The target is a globin domain-containing protein from Steinernema.

Target sequence: MPSACSCFGFGTRRKSDSVGVAAAPKPASNQTAPANPSTSAADARIPLNERQKFLLVANWKGISRKASETGATMFVQLLRSNEQFYEVFNFGHVRSSTKEEQLQDERITKHAETVMKMLDVVISNVKDADYMFQLLQKSGAEHAYRPRFQPEMFWKIEEPFLFAVKEILQDRYTENMDQIYRVIIKIILSSLEEACREESVRKAIKNGTKNS

Starting antibody Fv, numbered sequentially along each chain: VH: QVQLTESGPGLVAPSQSLSITCTVSGFSLEYYEIHWVRQPPGKGLEWLVVILSSGRTYYNSALKSRLSISKDNSKSQVFLKMNSLQTDDTAMYYCARHGYFQYWGQGTTLTVSS VL: DIELTQSPATLSVTPGDSVSLSCRASQSVIMVLHWYQQKSHESPRLLIKYAAQLMSGIPSRFSGSGSGTDFTLSINSVETEDFGMYFCQQDLNYPYTFGGGTKLEIK

The predicted pose of the binder on its target:
């Protein structure tokens, strides 16, 4: 069953570069966002003001520079807190391994990097709500077609994500940043879950499982 | 569909302890947190406690010494226990899912009276 | 603890009036503030999440605004079905807290 190693991430186990991530190229002129993007400042879908979005992006750079370490910390925490996920992600062979061995396992760290790439592109684009939610919609819907994945599984990322970010940032993880990260991760996970659930319904209707 | 249903003893004497149960369906307690909120007759809502999907708990600080929460994922049940009941614990007790409460049970009334 | 103060405590109006209900937080909750309606003998109903996001199925005459410490729920042209209690709630920090409520009643 050599399948779904890219759960929670954008790309699949192959270069599915057309899949749900950056499939819509980011406008080249986005750097001149002069246009008082007042719409983004008032966008209720992301309950952060412009100052908080700025702080998030700036603070996240510390995570981006350590994406591999952060991803491994988060993903190992996820697996060790949710034993059923070893089978879902096809990592049963390391279930009995120590935490330190899992943090160094090449297959785990490669998968964790995929998850971190999704989070990185989403969080780095928090100032462009339409683009951010487009990415989340595509990624969430794609997960409806992954074996053994259920939409509610996204919520298991919340605590491991916050744990990993806090571990990596240490003193830079202030109370203010904790509040901002808690807000943004909930928005991300809610969006992914909703998109996945909606696509699962569409899939079931197309298959005619309700026509009886 | 997502449903929550509270059940409890209804009438209890002061100083006793109680256990109220929230039974859920349409979702798994492995993935979702459950909160308890109460409402005394004719008064506002008071948040009591949460149990996260991980089992971690957070309590209303004023009531923490008298409250405990636990769950049984396999039975889809969450248990609220409250000790040293007083008459002002008389209220409707609700369970609800998530931090902004889209899904609520219908509530169960607790009356504390001698 | 983040204290939420709602005002007015009671608002008496005639159907067709437009109203605004206030919720003030003792410290910033960013936009992590939600509004509920509760009718007699019913469970609360979530109207608006994150200050301004109208929930699916809620009439468009309801809207929310605000950030930081000051929040407003507005009802444009109140209908008879809107009478009841309205609560604000924050879930930014534990313990989560509710406002004391505003009763919307027919004049």
């Amino acid at each position: 069953m050599p399948s779904a190693c890219s759960c929670f991430g954008f790309g699949t186990r192959r270069k599915s570069d057309s899949v749900g991530v950056a499939a819509a190229p980011k406008p080249a002129s986005n750097q001149t966002a002069p246009a008082n993007p007042s719409t983004s400042a008032a966008d209720a879908r992301i309950p952060l003001n412009e100052r908080q979005k700025f702080l998030l992006v700036a603070n996240w750079k510390g995570i981006s520079r350590k994406a591999s370490e952060t991803g491994a910390t988060m993903f190992v925490q996820l697996l060790r807190s949710n034993e059923q996920f070893y089978e879902v992600f096809n990592f049963g062979h390391v279930r009995s391994s120590t935490k330190e061995e899992q943090l160094q396992d090449e297959r785990i760290t490669k998968h964790a990097e995929t998850v971190m790439k999704m989070l990185d592109v989403v969080i780095s684009n928090v100032k462009d709500a339409d683009y951010m939610f487009q990415l989340l919609q595509k990624s969430g819907a794609e997960h409806a077609y992954r074996p053994r994945f259920q939409p509610e599984m996204f919520w298991k990322i919340e605590e491991p994500f916050l744990f990993a970010v806090k571990e990596i940032l240490q003193d830079r993880y202030t109370e203010n940043m904790d509040q901002i990260y808690r807000v943004i991760i909930k928005i991300i996970l809610s969006s992914l879950e909703e998109a996945c659930r909606e696509e699962s319904v569409r899939k079931a209707i197309k298959n005619g499982t309700k026509n009886s | 569909q997502v449903q929550l249903t509270e059940s409890g003893p209804g009438l209890v004497a002061p100083s006793q302890s109680l256990s109220i149960t929230c039974t859920v369906s349409g979702f798994s307690l492995e993935y979702y947190e459950i909160h308890w909120v109460r409402q005394p007759p004719g008064k506002g809502l008071e948040w009591l406690v949460v149990i996260l999907s991980s089992g971690r708990t957070y309590y209303n600080s004023a009531l923490k010494s008298r409250l405990s929460i636990s769950k049984d994922n396999s039975k889809s049940q969450v248990f609220l226990k409250m000790n040293s009941l007083q008459t002002d614990d008389t209220a409707m007790y609700y369970c609800a899912r998530h931090g902004y409460f889209q899904y609520w049970g219908q509530g169960t009334t607790l009356t504390v009276s001698s | 603890d983040i204290e939420l103060t709602q005002s007015p405590a009671t608002l008496s109006v005639t159907p067709g009036d437009s109203v605004s209900l206030s919720c003030r937080a003792s410290q910033s909750v960013i936009m992590v503030l939600h509004w509920y309606q509760q009718k007699s003998h019913e469970s609360p109903r979530l109207l608006i999440k994150y200050a301004a996001q109208l929930m699916s199925g809620i009439p468009s005459r309801f809207s929310g605004s605000g950030s930081g410490t000051d929040f407003t729920l507005s009802i444009n042209s109140v209908e008879t079905e809107d009478f009841g209690m309205y609560f604000c709630q924050q879930d930014l920090n534990y313990p989560y807290t509710f406002g004391g409520g505003t009763k919307l009643e027919i004049k």

All structures and binding outcomes described here come from computation, not from experiment.

For the variant combining heavy-chain Y31Q/S53D with light-chain L92F, the interface is predicted to bind far worse. In the parent sequence, heavy-chain Tyr31 lies against the target's Glu152, Met153 and Lys156, heavy-chain Ser53 grazes Lys156, and light-chain Leu92 rests on the target's Gln179. The variant cannot be placed reliably on the target. Losing the broad tyrosine ring is a plausible cause, but the three mutations are not separated.

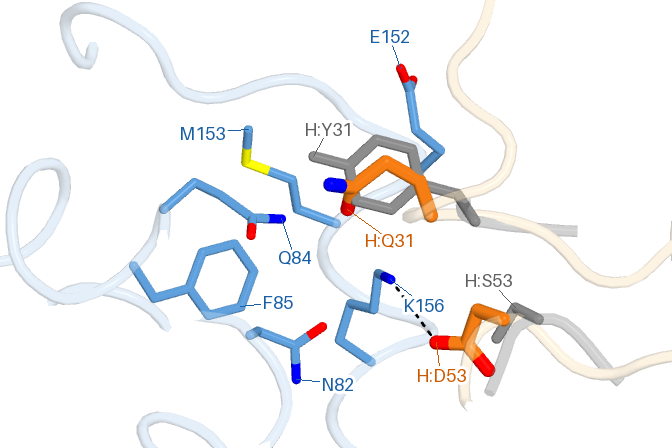
Heavy-chain Y31Q/S53D near target Glu152, Met153 and Lys156, with old side chains in gray, new ones in orange and target residues in blue. Throughout, dashed lines are the polar contacts of just the one model drawn; some don't hold up in repeat predictions, and the text doesn't count them.

With heavy-chain Y32K/R56K and light-chain M31L, the binder is expected to bind much less tightly, and no dependable binding geometry emerges. Heavy-chain Tyr32 ordinarily does two jobs, packing against the target's Glu152 and Trp155 while hydrogen bonding to its Glu193 and Arg197. Lysine lacks the ring and would bring a positive charge near Arg197, which may contribute. Of the other two original residues, Arg56 makes no lasting contact and Met31 leans on the target's Pro47.

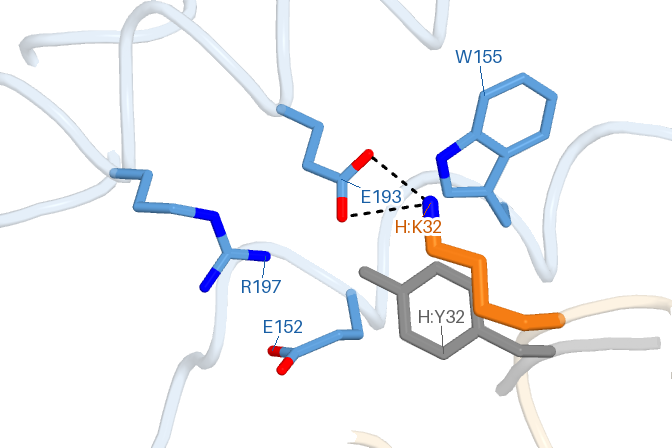
Heavy-chain Y32K with target Glu152, Trp155, Glu193 and Arg197.

Relative to the parent sequence, heavy-chain L52Y with light-chain M31F/L92I greatly weakens the predicted association. Heavy-chain Leu52 only brushes the target's Glu159, while light-chain Met31 and Leu92 cover its Pro47 and Gln179. Two new aromatic rings might crowd the interface, although the variant's placement is too uncertain to show this.

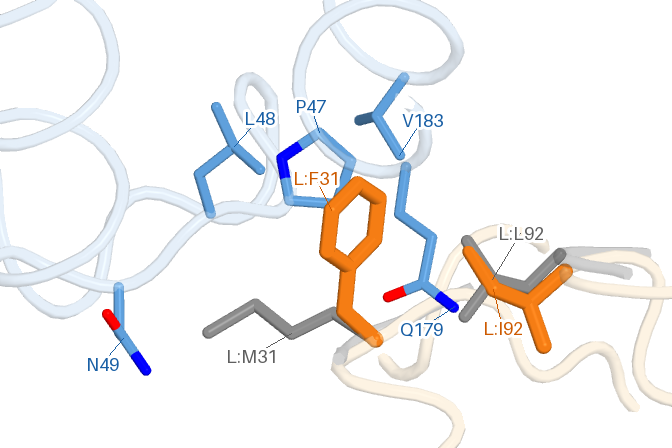
Light-chain M31F/L92I, overlaid on the parent pose, near target Pro47, Leu48, Gln179 and Val183.

After heavy-chain S53V/S54Y and light-chain Y50L, the binder likely binds far more loosely, and its position on the target is unresolved. The mutations remove the small hydroxyl side chain with which heavy-chain Ser54 hydrogen bonds to the target's Glu159, and the ring that light-chain Tyr50 sets against the target's Pro47 and Ile187. Either loss could matter, as could valine in place of Ser53 at the edge of the target's Lys156.

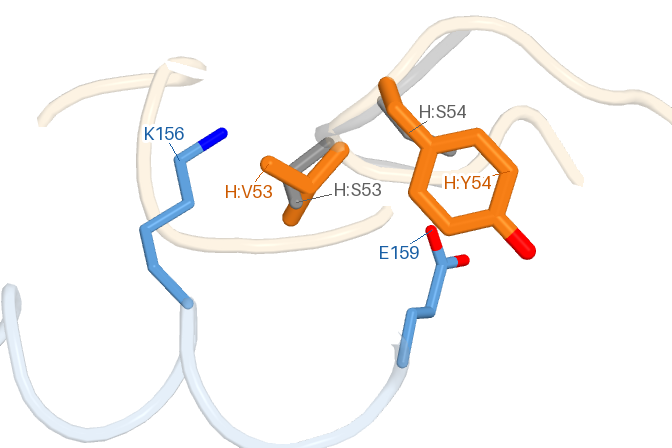
Heavy-chain S53V/S54Y, overlaid on the parent pose, beside target Lys156 and Glu159.

Once heavy-chain G99N and light-chain M31F/Y96W are in the sequence, predicted affinity is lower. Light-chain Phe31 extends the methionine's contact with target Pro47 to Leu48 and Asn49. Heavy-chain Asn99 just reaches the target's Lys186, and light-chain position 96 stays clear of the target with either ring. These contacts do not explain the decline, but they show that touching more of the target need not improve a design.

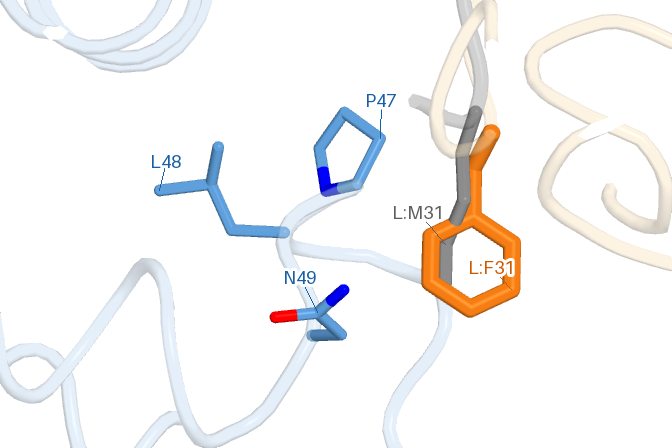
Light-chain M31F with target Pro47, Leu48 and Asn49.

The next variant carries heavy-chain H98Q and light-chain M31Q/L92I; its computed affinity increases relative to the parent sequence. Light-chain Gln31 and Ile92 retain the contacts with target Pro47 and Gln179, whereas heavy-chain Gln98 only skims the target's Trp155, against which the histidine packed. Glutamine at light-chain 31 may suit a partly exposed loop, being flexible like methionine but more polar. The contacts offer no clear reason for the gain, however. All three mutations pass into the parent sequence.

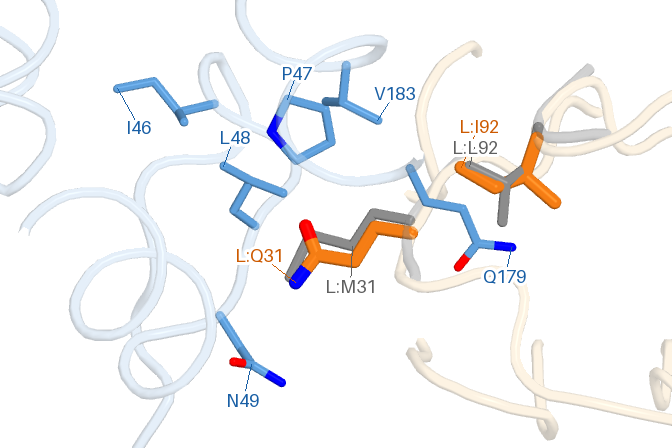
Light-chain M31Q/L92I near target Pro47, Leu48, Gln179 and Val183.

For the variant with heavy-chain S53T/S54A and light-chain Y50F, the modelled interface binds far worse, and no credible pose is found. The changes look conservative, yet alanine cannot reproduce the hydrogen bond from heavy-chain Ser54 to the target's Glu159. Phenylalanine keeps the ring that meets target Pro47 and Ile187 but drops its hydroxyl, and threonine adds a methyl group near target Lys156. Their individual effects remain unknown.

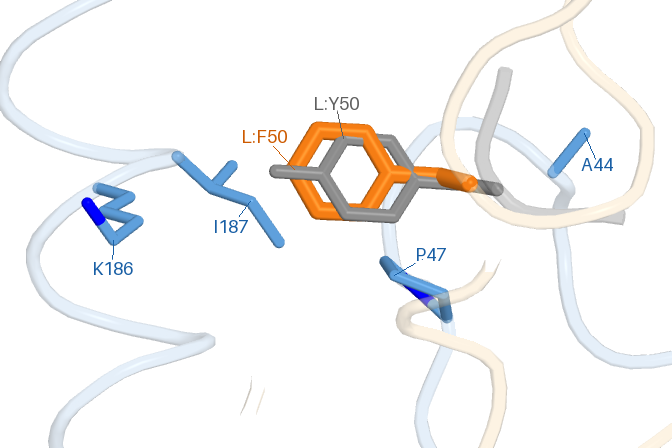
Light-chain Y50F with target Ala44, Pro47, Lys186 and Ile187.

With light-chain Q31H alone, the binder is expected to bind much less tightly. Glutamine sits against the target's Pro47, whereas the histidine variant has no trustworthy placement. This position is evidently sensitive, but ring bulk is an incomplete explanation, because an earlier variant with phenylalanine here still docked.

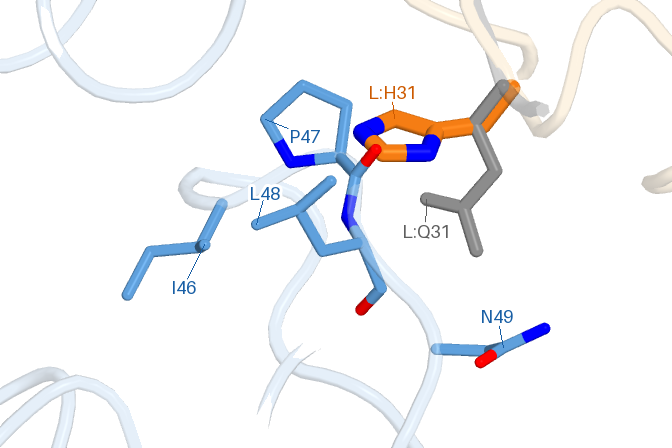
Light-chain Q31H, overlaid on the parent pose, near target Ile46, Pro47, Leu48 and Asn49.

Relative to the parent sequence, light-chain I30M strengthens the predicted association. Isoleucine contacts the target's Leu48 and Gln52. Methionine gives up Leu48, keeps Gln52 and reaches Gln179 and Ile180 on a target helix. Its longer, unbranched side chain probably fits this surface better while remaining nonpolar beside Ile180. Elsewhere, heavy-chain Tyr31 gains contact with the target's Phe85. Met30 joins the parent sequence.

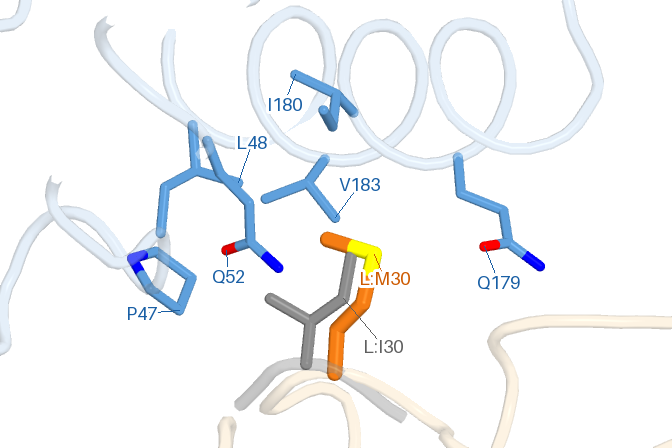
Light-chain I30M among target Leu48, Gln52, Gln179 and Ile180.

After heavy-chain Y32W/S53T and light-chain N93S, the binder likely binds far more loosely, with no well-defined complex. All three original residues form hydrogen bonds with the target in the current parent: Tyr32 to Glu193 and Arg197, Ser53 to Lys156, and Asn93 to Gln179. Tryptophan is aromatic but lacks the tyrosine hydroxyl, and serine is shorter than asparagine, so disrupted polar contacts are a reasonable inference.

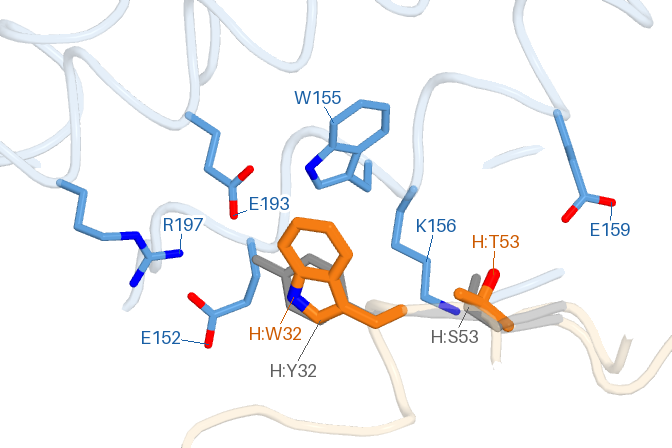
Heavy-chain Y32W/S53T, overlaid on the parent pose, with target Trp155, Lys156, Glu193 and Arg197.

Once light-chain I92L restores the starting residue, predicted affinity is essentially unchanged. Both isomers rest against the target's Gln179, so this site appears to accept either branching pattern. This also suggests that L92I contributed little to the earlier gain. The parent sequence keeps isoleucine.

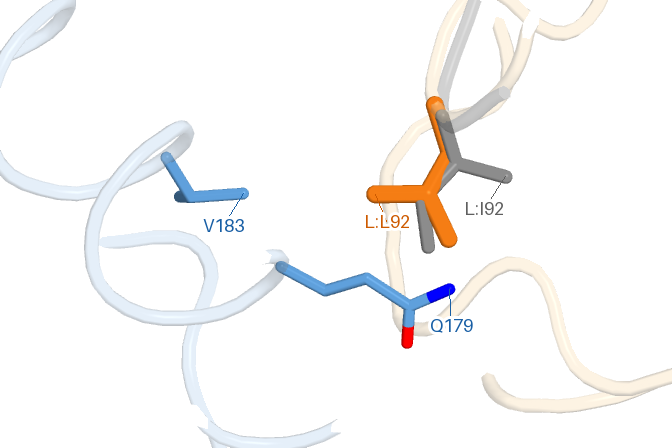
Light-chain I92L beside target Gln179 and Val183.

Another variant pairs heavy-chain Q102R with light-chain I92L/Y96S; its computed affinity increases relative to the parent sequence. Light-chain Leu92 stays on the target's Gln179 and adds a backbone hydrogen bond to its Arg182, which also gains a hydrogen bond with light-chain Asn93. Neither heavy-chain 102 nor light-chain 96 has a steady target contact before or after mutation. Since I92L alone was neutral, one or both of the others may act indirectly, perhaps by letting the light-chain CDR3 loop settle toward Arg182. All three are carried forward.

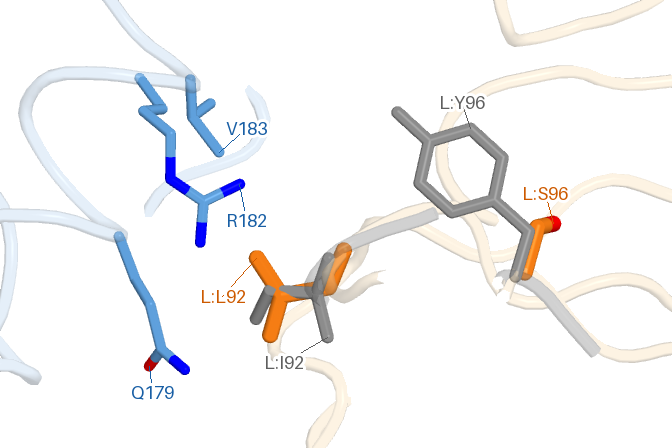
Light-chain I92L/Y96S near target Gln179, Arg182 and Val183.

For the light-chain M30R/Q31M/S96V variant, the interface is predicted to bind far worse, and the docking is unreliable. Arginine puts a charge where the binder's Met30 now lies against target Gln179 and Ile180, which may be costly. The variant also replaces Gln31 at the target's Pro47 and the noncontacting Ser96, so arginine cannot be singled out.

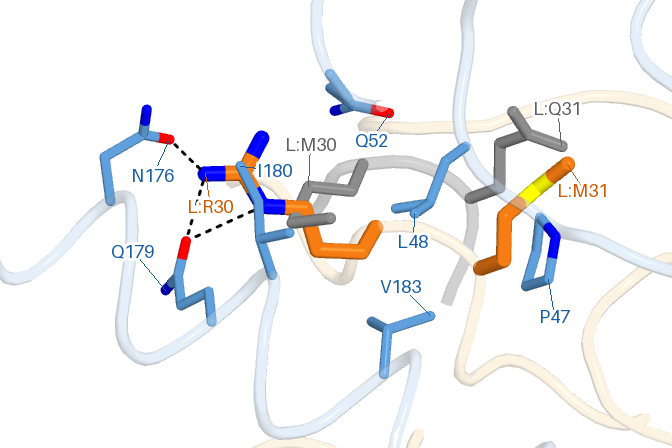
Light-chain M30R/Q31M near target Pro47, Leu48, Gln179 and Ile180.

With heavy-chain S54K, the binder is expected to bind much less tightly. Lysine might in principle pair with the target's Glu159, but the serine's hydrogen bond is lost and the new side chain only grazes target Ser81, Asn82 and Lys156. The pose shifts, costing heavy-chain Glu30 its packing and salt bridge with Lys156, and heavy-chain Tyr31 its contact with target Phe85. A short hydroxyl side chain seems to be needed here, consistent with the tyrosine and alanine variants.

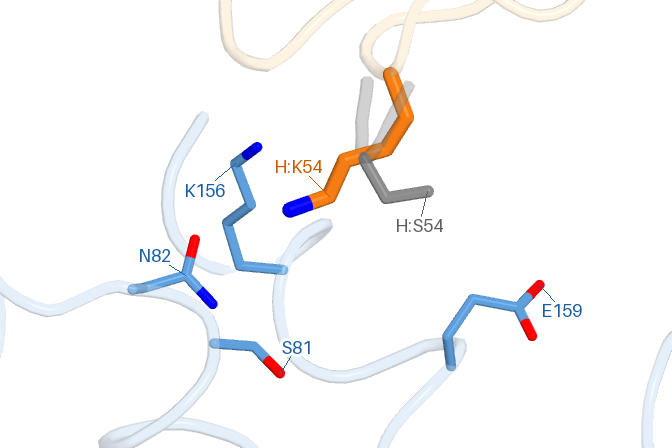
Heavy-chain S54K with target Ser81, Asn82, Lys156 and Glu159.

The best design carries heavy-chain H98Q/Q102R and light-chain I30M/M31Q/Y96S. It has a confidently modelled interface and is predicted to bind far better than the starting antibody.

Final sequence: VH: QVQLTESGPGLVAPSQSLSITCTVSGFSLEYYEIHWVRQPPGKGLEWLVVILSSGRTYYNSALKSRLSISKDNSKSQVFLKMNSLQTDDTAMYYCARQGYFRYWGQGTTLTVSS VL: DIELTQSPATLSVTPGDSVSLSCRASQSVMQVLHWYQQKSHESPRLLIKYAAQLMSGIPSRFSGSGSGTDFTLSINSVETEDFGMYFCQQDLNYPSTFGGGTKLEIK

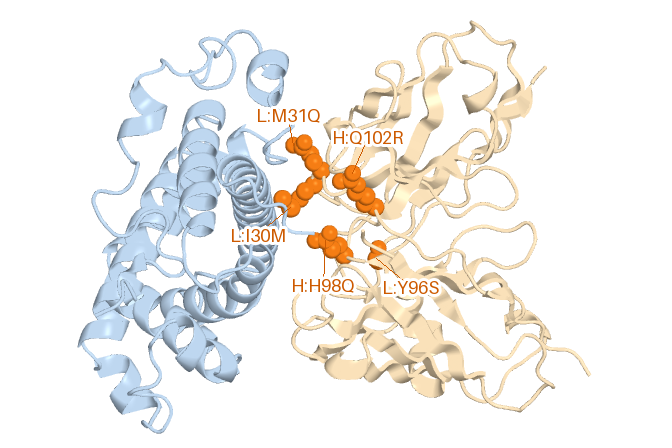
The final complex, with the target in pale blue, the binder in pale orange and side chains that differ from the start as orange spheres.

Against this target, the predictions favor a heavy chain that combines aromatic packing with well-placed polar groups. Its Tyr31 covers target Phe85, Glu152, Met153 and Lys156, and its Tyr32 lies against Glu152 and Trp155 while hydrogen bonding to Glu193 and Arg197. Acidic heavy-chain Glu30 engages the target's Lys156 and Gln84. The target's Glu159 takes a hydrogen bond from heavy-chain Ser54 and a salt bridge from Arg56.

In the light chain, the predictions favor flexible, nonpolar methionine at 30 for target Gln179 and Ile180, glutamine at 31 for Pro47, and tyrosine at 50 for Pro47 and Ile187. Light-chain Gln53 hydrogen bonds to the backbone of target Ala44, while leucine at 92 and asparagine at 93 engage target Gln179 and Arg182. The clearest residues to avoid are lysine at heavy-chain 54 and histidine at light-chain 31, each strongly disfavored on its own. Replacing heavy-chain Tyr31, Tyr32 or Ser53, or light-chain Tyr50, also looks risky, although that evidence comes only from combined mutations.